Fitting an antibody to a mixed surface on an N-acetyltransferase

The site on this Eubacteriaceae N-acetyltransferase posed a problem of mixed chemistry. Leucines and a methionine lay among arginines, glutamates and small residues, so a binder had to cover greasy side chains without leaving polar groups stranded. The binder was an antibody Fv, with VH and VL each numbered sequentially along its own chain. Every structure and outcome here was computed by a model, and none was measured.

Target sequence: MADIQFRPEEMRAVALDGEKVIGECKVSASGRLWLLTHTEVDPAYSGQGIAGKLVDCVVEAARARGLKIHPLCDYAQKRFAVTKAYADVAK

Starting design: VH: EVQLVQSGAEVKKPGSSVKVSCKASGYDFALHTTNWVRQAPGQGLEWMGEILPILDTIFYAQKFQGRVTITADKSTSTAYMELSSLRSEDTAVYYCARFVYDEAPTENKDYWGQGTTVTVSS VL: DIQMTQSPSSLSASVGDRVTITCRISENAGRFFAWYQQKPGKAPKLLIYAATNLADGVPSRFSGSGSGTDFTLTISSLQPEDFATYYCQHFGDDSSTFGQGTKLEIK

Folding the sequences together gives this model.
Amino acid sequence: MADIQFRPEEMRAVALDGEKVIGECKVSASGRLWLLTHTEVDPAYSGQGIAGKLVDCVVEAARARGLKIHPLCDYAQKRFAVTKAYADVAK
Amino acid sequence: EVQLVQSGAEVKKPGSSVKVSCKASGYDFALHTTNWVRQAPGQGLEWMGEILPILDTIFYAQKFQGRVTITADKSTSTAYMELSSLRSEDTAVYYCARFVYDEAPTENKDYWGQGTTVTVSS
Amino acid sequence: DIQMTQSPSSLSASVGDRVTITCRISENAGRFFAWYQQKPGKAPKLLIYAATNLADGVPSRFSGSGSGTDFTLTISSLQPEDFATYYCQHFGDDSSTFGQGTKLEIK
């Protein structure tokens, strides 16, 4: 069971199995936007919806801060294209 | 070290155009907005527009819409601002700048070019 | 469409005084608000970002407060080097706006 948390000091969401980081979703502050630059999940944990939860976590962090997100990485672009719940932060 | 270095002063006639350059160094130019701000003698600051080069996203202040063109060349890390149909009221110092919009883990400091004086006179 | 009013336009004060400068904006800005100091012949310098956060290298006598529509810059004990012009700035979704400025002069 992966624990998903946003680490503002690292500008990324992390997925944890205990203390082991098994996935991440990184952003870069770029003027008015967070650019979502990277989404990765350890292949050993693939197929469990972890990448989607990582993007959700970043979206909630941006939403809480009143910021907009532009997805740059492939996974995030696809997820933003099909997820209507992200419309308030998509840019 | 972060630097924004602008092209030199210009003297222009009414009706002409001016193009000011801003060369960035010390950071990833494509991932940060470059803003243009002008200041006429004895007056306040006016934001003219911005560009985010990685996305080629450009916004202009309403006052300058139709007269200002902002571009960037990622290969040379250089932003450009061109103002057309110049009038005497366009006499000002023109700055490029990188603003701080929100907290970042590594740096919370703005950077400004040295300014470019543009004088519009007959 | 953003209306922003910075006040006062000028202010005379003595070293050691507490000084406040305000900006009011017609729409809810949240915390997308900044304050700058500018000395003659120089580019502006960031003092406060995100309405309340002190920029790197700025003395702690400077503070920002406010959210929503009303924002205040405070200098708790004025120093000789603080005589300058101050600007607020709002960041909209597709725009940015500076206040008209406040000139702080020696009394």

At the start, VH Leu31, Leu55, Tyr101 and Pro105 met target Ser30, His70, Gly31 and Met11, respectively. VL Phe32 lay against target Gly66 and Leu67, while both chains reached target Arg32.

Trial 1 changed VH aspartate 102 to leucine, and the modelled interaction got stronger. In CDR-H3, the aspartate had only grazed target Leu67, whereas the leucine packed against it. A hydrocarbon probably suited this greasy neighbour better than a carboxylate, which is costly to strip of water. This design became the current lead.

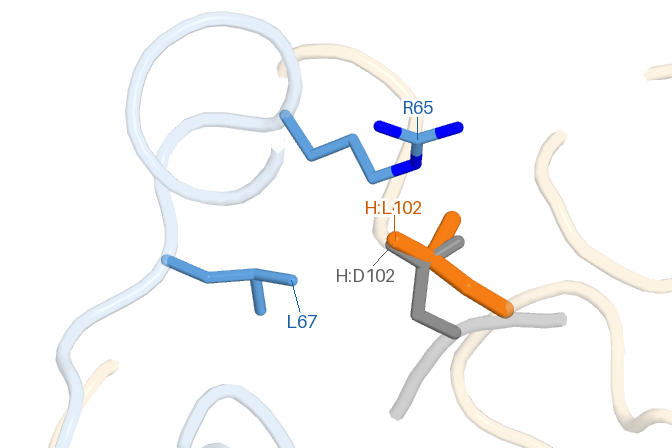
VH aspartate 102 to leucine beside target Arg65 and Leu67, with the old side chain gray, the new one orange and target residues blue. Here and below, any dashes link polar atoms that lie close in one sampled model; the description keeps to bonds found in a majority of the models.

Trial 2, VL phenylalanine 32 to threonine, weakened the modelled interaction. The CDR-L1 ring had rested on target Arg32 and Leu67, but threonine made no lasting contact, and the binder shifted. Hydrogen bonds and a salt bridge gained elsewhere apparently did not cover the losses.

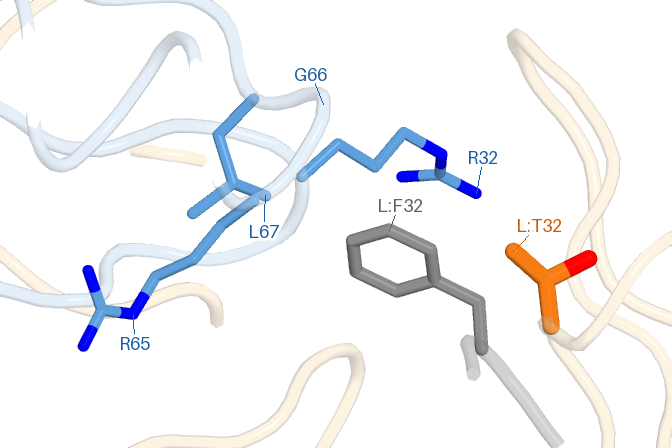
VL phenylalanine 32 to threonine, with target Arg32, Arg65, Gly66 and Leu67.

In trial 3, VL phenylalanine 32 to valine also gave a weaker modelled interaction. Valine is nonpolar, yet it too lost touch with target Arg32 and Leu67, suggesting that greasiness could not substitute for the ring's reach. Phe32 stayed.

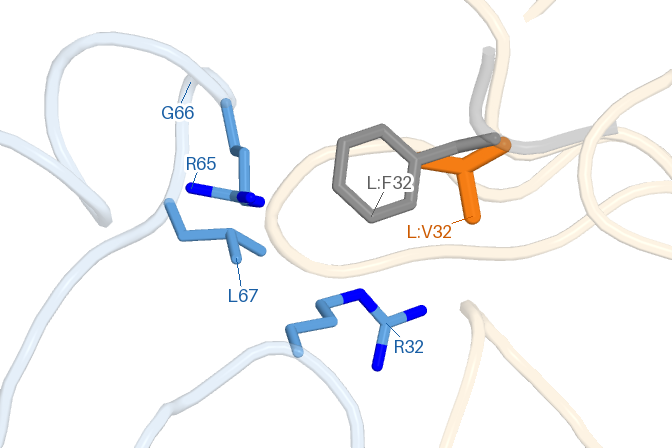
VL phenylalanine 32 to valine, with target Arg32, Arg65, Gly66 and Leu67.

Trial 4 combined VH leucine 31 to isoleucine, VH threonine 33 to tyrosine and VL aspartate 94 to leucine. The modelled interaction became far weaker. Leu31 had skimmed target Ser28, Ala29, Ser30 and Leu35, Thr33 had packed against target Ser30, and Asp94 had brushed target Lys91. Afterwards the binder could not be placed reliably, so no new contacts were available to single out a cause.

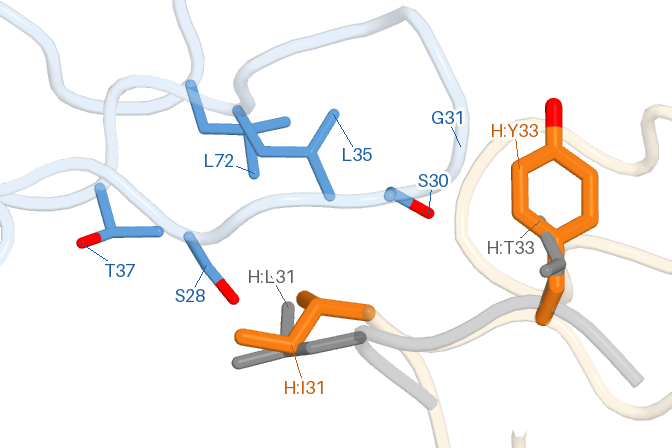
VH leucine 31 to isoleucine and threonine 33 to tyrosine, with target Ser28, Ser30, Gly31, Leu35, Thr37 and Leu72.

With VH leucine 31 to arginine and VH tyrosine 101 to glycine, trial 5 made the modelled interaction much weaker. The arginine packed against target Leu35, but glycine barely reached target Gly31, which the tyrosine had covered. VH Leu52 and Leu102 also lost their packing. Either the new charge beside a leucine or the missing ring could have been responsible.

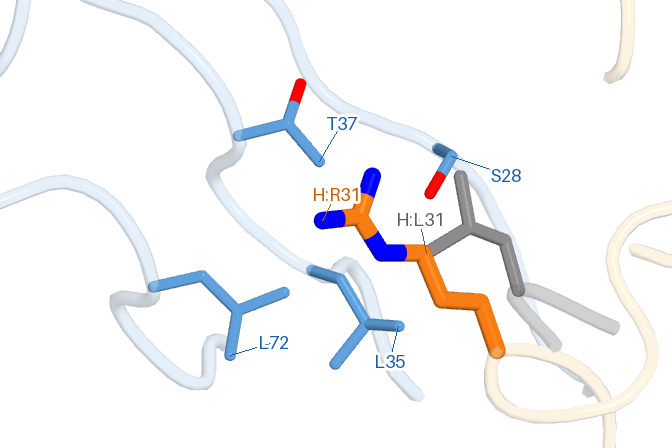
VH leucine 31 to arginine, with target Ser28, Leu35, Thr37 and Leu72.

Trial 6 changed VH proline 105 to alanine and left the modelled interaction about the same. Both residues packed against target Glu10 and Met11, so the proline ring seemed dispensable here. The current lead nevertheless kept it.

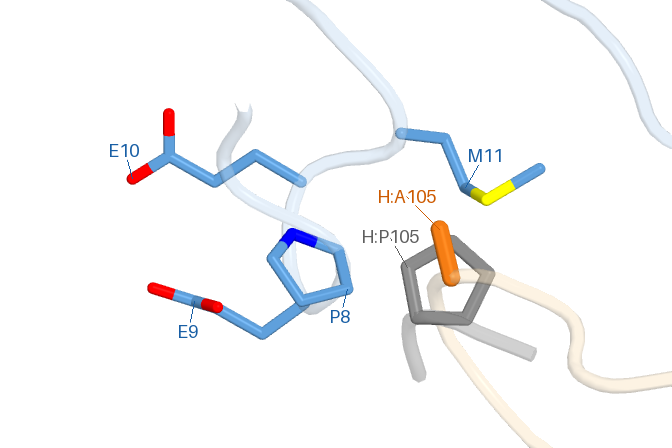
VH proline 105 to alanine, with target Pro8, Glu9, Glu10 and Met11.

VH threonine 33 to glutamine and VH leucine 55 to threonine, paired in trial 7, weakened the modelled interaction. Glutamine added hydrogen bonds to target Ser30, and Thr55 still met target His70, so the contacts did not explain the decline. New hydrogen bonds need not help, since they replace bonds to water. Neither replacement was kept.

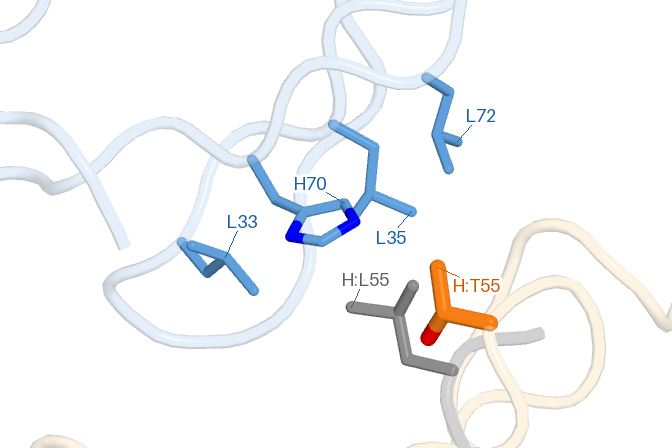
VH leucine 55 to threonine, with target Leu33, Leu35, His70 and Leu72.

Trial 8 made two replacements, VH leucine 52 to threonine and VL glycine 92 to methionine, and the modelled interaction hardly changed. Leu52 in CDR-H2 had packed against target Ser30 and Leu35, whereas threonine only grazed Ser30. Methionine lost the glycine's faint contact with target Arg32. Gains elsewhere, including a salt bridge from VH Glu50 to that arginine, may have compensated. The current lead stood.

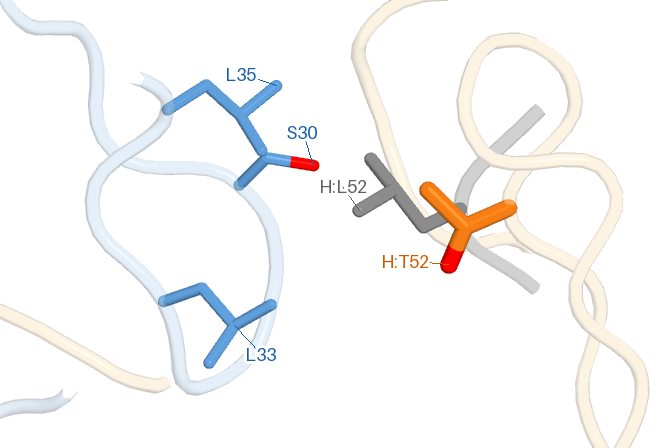
VH leucine 52 to threonine, with target Ser30, Leu33 and Leu35.

In trial 9, VH leucine 52 to tyrosine with VL glycine 92 to serine left the modelled interaction far weaker. The tyrosine lay against target Gly31 and Leu33 instead of Ser30 and Leu35. Ser92 gained a backbone hydrogen bond to target Arg32, but VL Phe91 and Asp93 lost their links to it. The bulky ring may have disturbed the fit, although it was not tested alone.

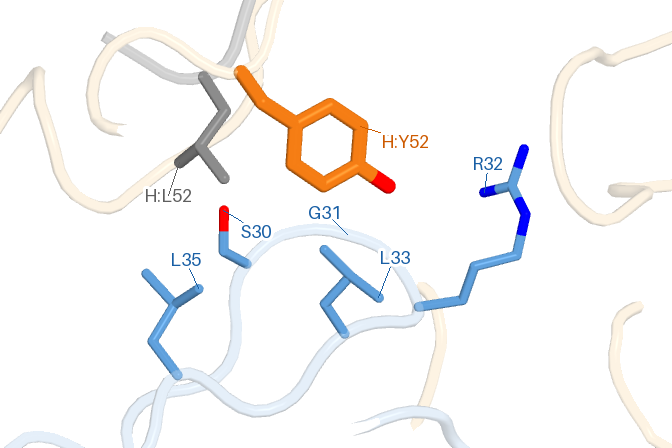
VH leucine 52 to tyrosine, with target Ser30, Gly31, Arg32, Leu33 and Leu35.

Trial 10 changed only VH leucine 31 to aspartate, and the modelled interaction weakened sharply. The leucine's light contacts with target Ser28 through Ser30 and Leu35 gave way to a complex with no dependable arrangement. Since isoleucine and arginine had also appeared in much poorer designs, this CDR-H1 position plausibly depended on leucine's shape as well as its neutrality.

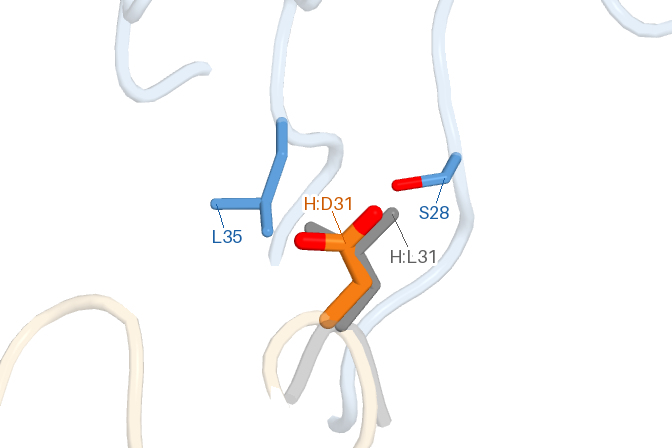
VH leucine 31 to aspartate, with target Ser28 and Leu35.

Trial 11 brought together VH isoleucine 54 to valine, leucine 55 to phenylalanine and proline 105 to glutamate, and the modelled interaction got weaker. Valine lost the isoleucine's light touch on target Leu35 and Leu72, and phenylalanine packed against target Leu72 instead of His70. Glu105 formed a backbone hydrogen bond with target Glu9 but left Met11. The binder also shifted, and the cost could not be assigned to one replacement.

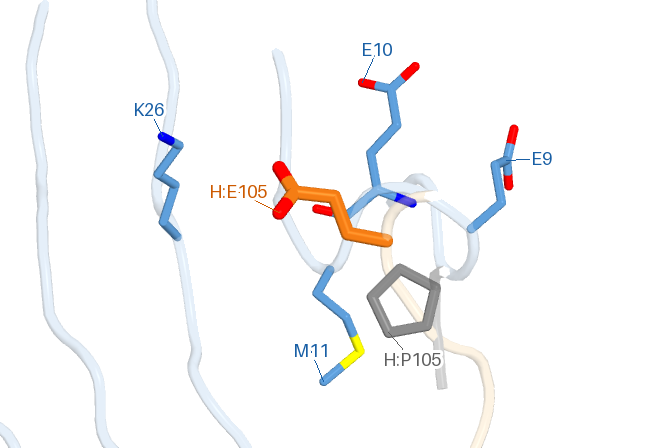
VH proline 105 to glutamate, with target Glu9, Glu10, Met11 and Lys26.

VH histidine 32 to lysine and VH threonine 106 to proline strengthened the modelled interaction in trial 12. Histidine had barely reached target Ala29, while the longer lysine hydrogen-bonded to its backbone. VH Leu31 and Ile54 also settled against target Leu35 and Leu72, respectively. Position 106 made no steady contact either way, though proline may have stiffened CDR-H3. Both replacements entered the current lead.

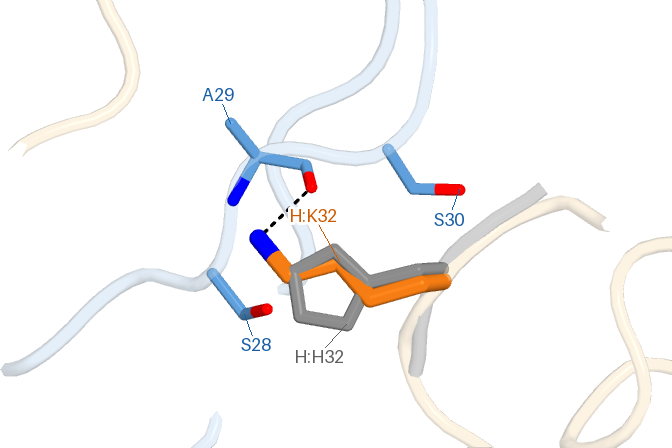
VH histidine 32 to lysine, with target Ser28, Ala29 and Ser30.

Trial 13 changed VL phenylalanine 32 to serine, phenylalanine 91 to glycine and glycine 92 to serine, with little effect on the modelled interaction. Packing from position 32 onto target Arg32 and Leu67 vanished, position 91 still grazed Arg32, and Ser92 gained a backbone hydrogen bond to it. The Phe32 ring was thus dispensable in this setting, perhaps through compensation. None of these replacements was kept.

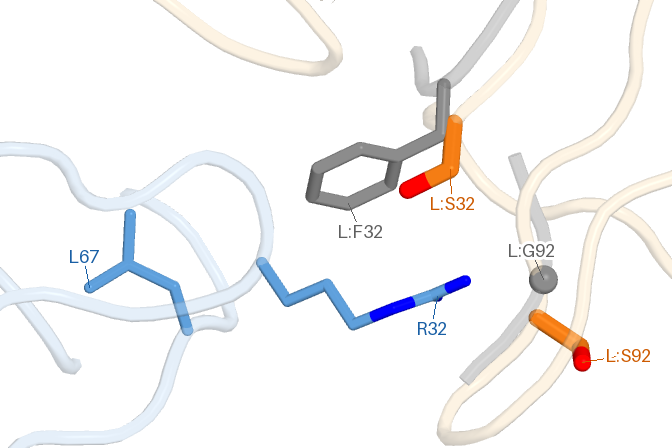
VL phenylalanine 32 to serine and glycine 92 to serine, with target Arg32 and Leu67.

The modelled interaction got stronger in trial 14, which changed VL aspartate 93 to glutamate. The CDR-L3 aspartate had formed a salt bridge with target Arg32, which the glutamate barely reached, and VH Pro105 lost its packing on target Met11. These contacts did not account for the gain. Glu93 joined the current lead.

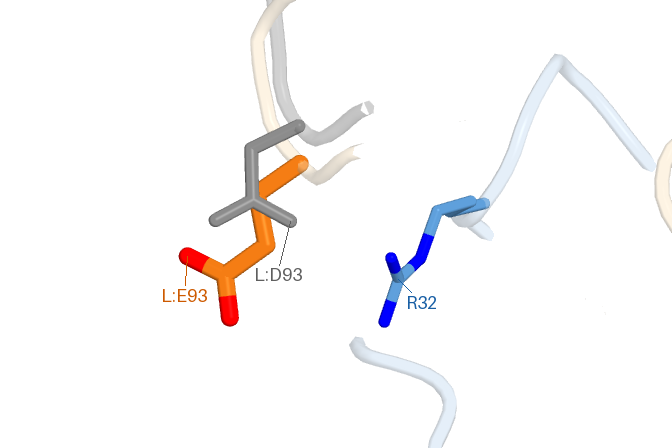
VL aspartate 93 to glutamate, with target Arg32.

Trial 15 combined VH alanine 30 to asparagine, alanine 104 to aspartate and lysine 109 to arginine, and produced a stronger modelled interaction. Asp104 packed against target Ala29, which the alanine had only brushed, while positions 30 and 109 stayed off the target. VH Glu103 gained a salt bridge with target Arg65, and VH Tyr101 and Pro105 packed against target Arg32 and Met11, respectively. CDR-H3 may have seated better as a whole. All three were carried forward.

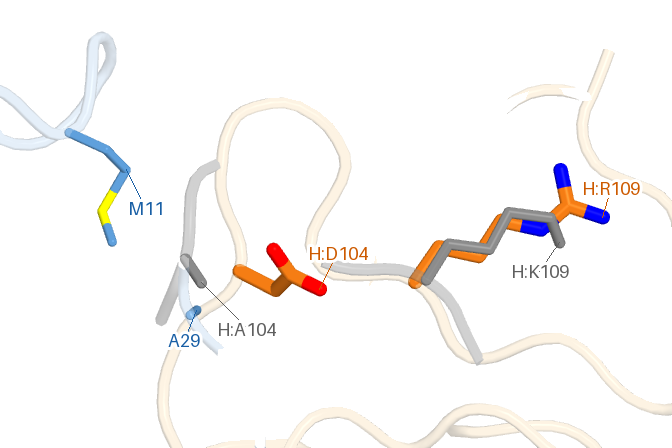
VH alanine 104 to aspartate and lysine 109 to arginine, with target Met11 and Ala29.

In trial 16, VL glycine 92 to glutamate left the modelled interaction essentially unchanged. Like the glycine, it only skimmed target Arg32, forming no salt bridge despite its opposite charge, and VH Asp104 lost its packing on target Ala29. Gly92 stayed.

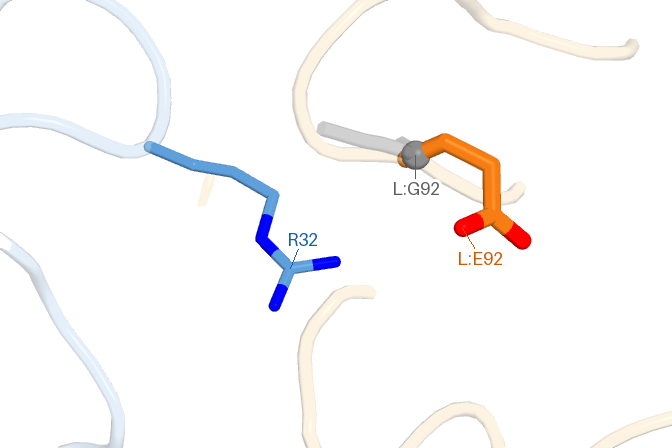
VL glycine 92 to glutamate, with target Arg32.

The best design was therefore that of trial 15, carrying VH Asn30, Lys32, Leu102, Asp104, Pro106 and Arg109 with VL Glu93. Its interface was confidently modelled, and its predicted interaction was far stronger than at the start.

Final design: VH: EVQLVQSGAEVKKPGSSVKVSCKASGYDFNLKTTNWVRQAPGQGLEWMGEILPILDTIFYAQKFQGRVTITADKSTSTAYMELSSLRSEDTAVYYCARFVYLEDPPENRDYWGQGTTVTVSS VL: DIQMTQSPSSLSASVGDRVTITCRISENAGRFFAWYQQKPGKAPKLLIYAATNLADGVPSRFSGSGSGTDFTLTISSLQPEDFATYYCQHFGEDSSTFGQGTKLEIK

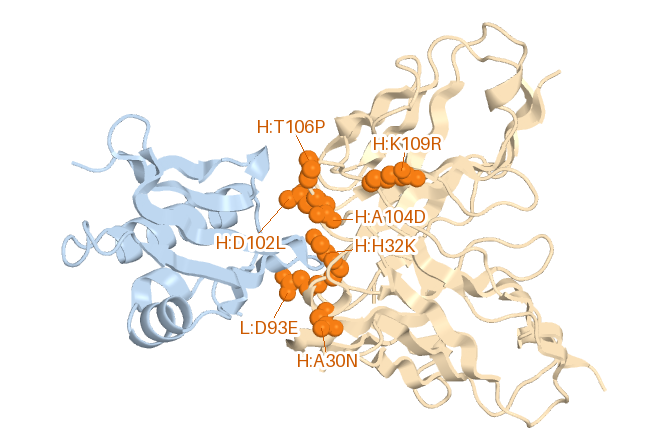
The final complex, with the target pale blue, the binder pale orange and side chains that differ from the start as orange spheres.

The predictions favored leucines over the target's greasy patches: VH Leu31, Leu52 and Leu55 around target Leu35 and His70, and VH Leu102 on target Leu67. Rings at VH Tyr101 and VL Phe32 flanked target Arg32, while either proline or alanine at VH 105 could cover target Met11. Polar contacts in the best design included VH Lys32 to the backbone of target Ala29, VH Glu103 to target Arg65, and the backbones of VH Leu31 and VL Phe91 to target Ser30 and Arg32, respectively.

The predictions disfavored aspartate at VH 31 or 102 and threonine or valine at VL 32, and, less certainly, any other replacement of VH Leu31, tyrosine at VH 52 or glycine at VH 101. Near target Arg32 they preferred glutamate to aspartate at VL 93, but did not reward an added acid at VL 92.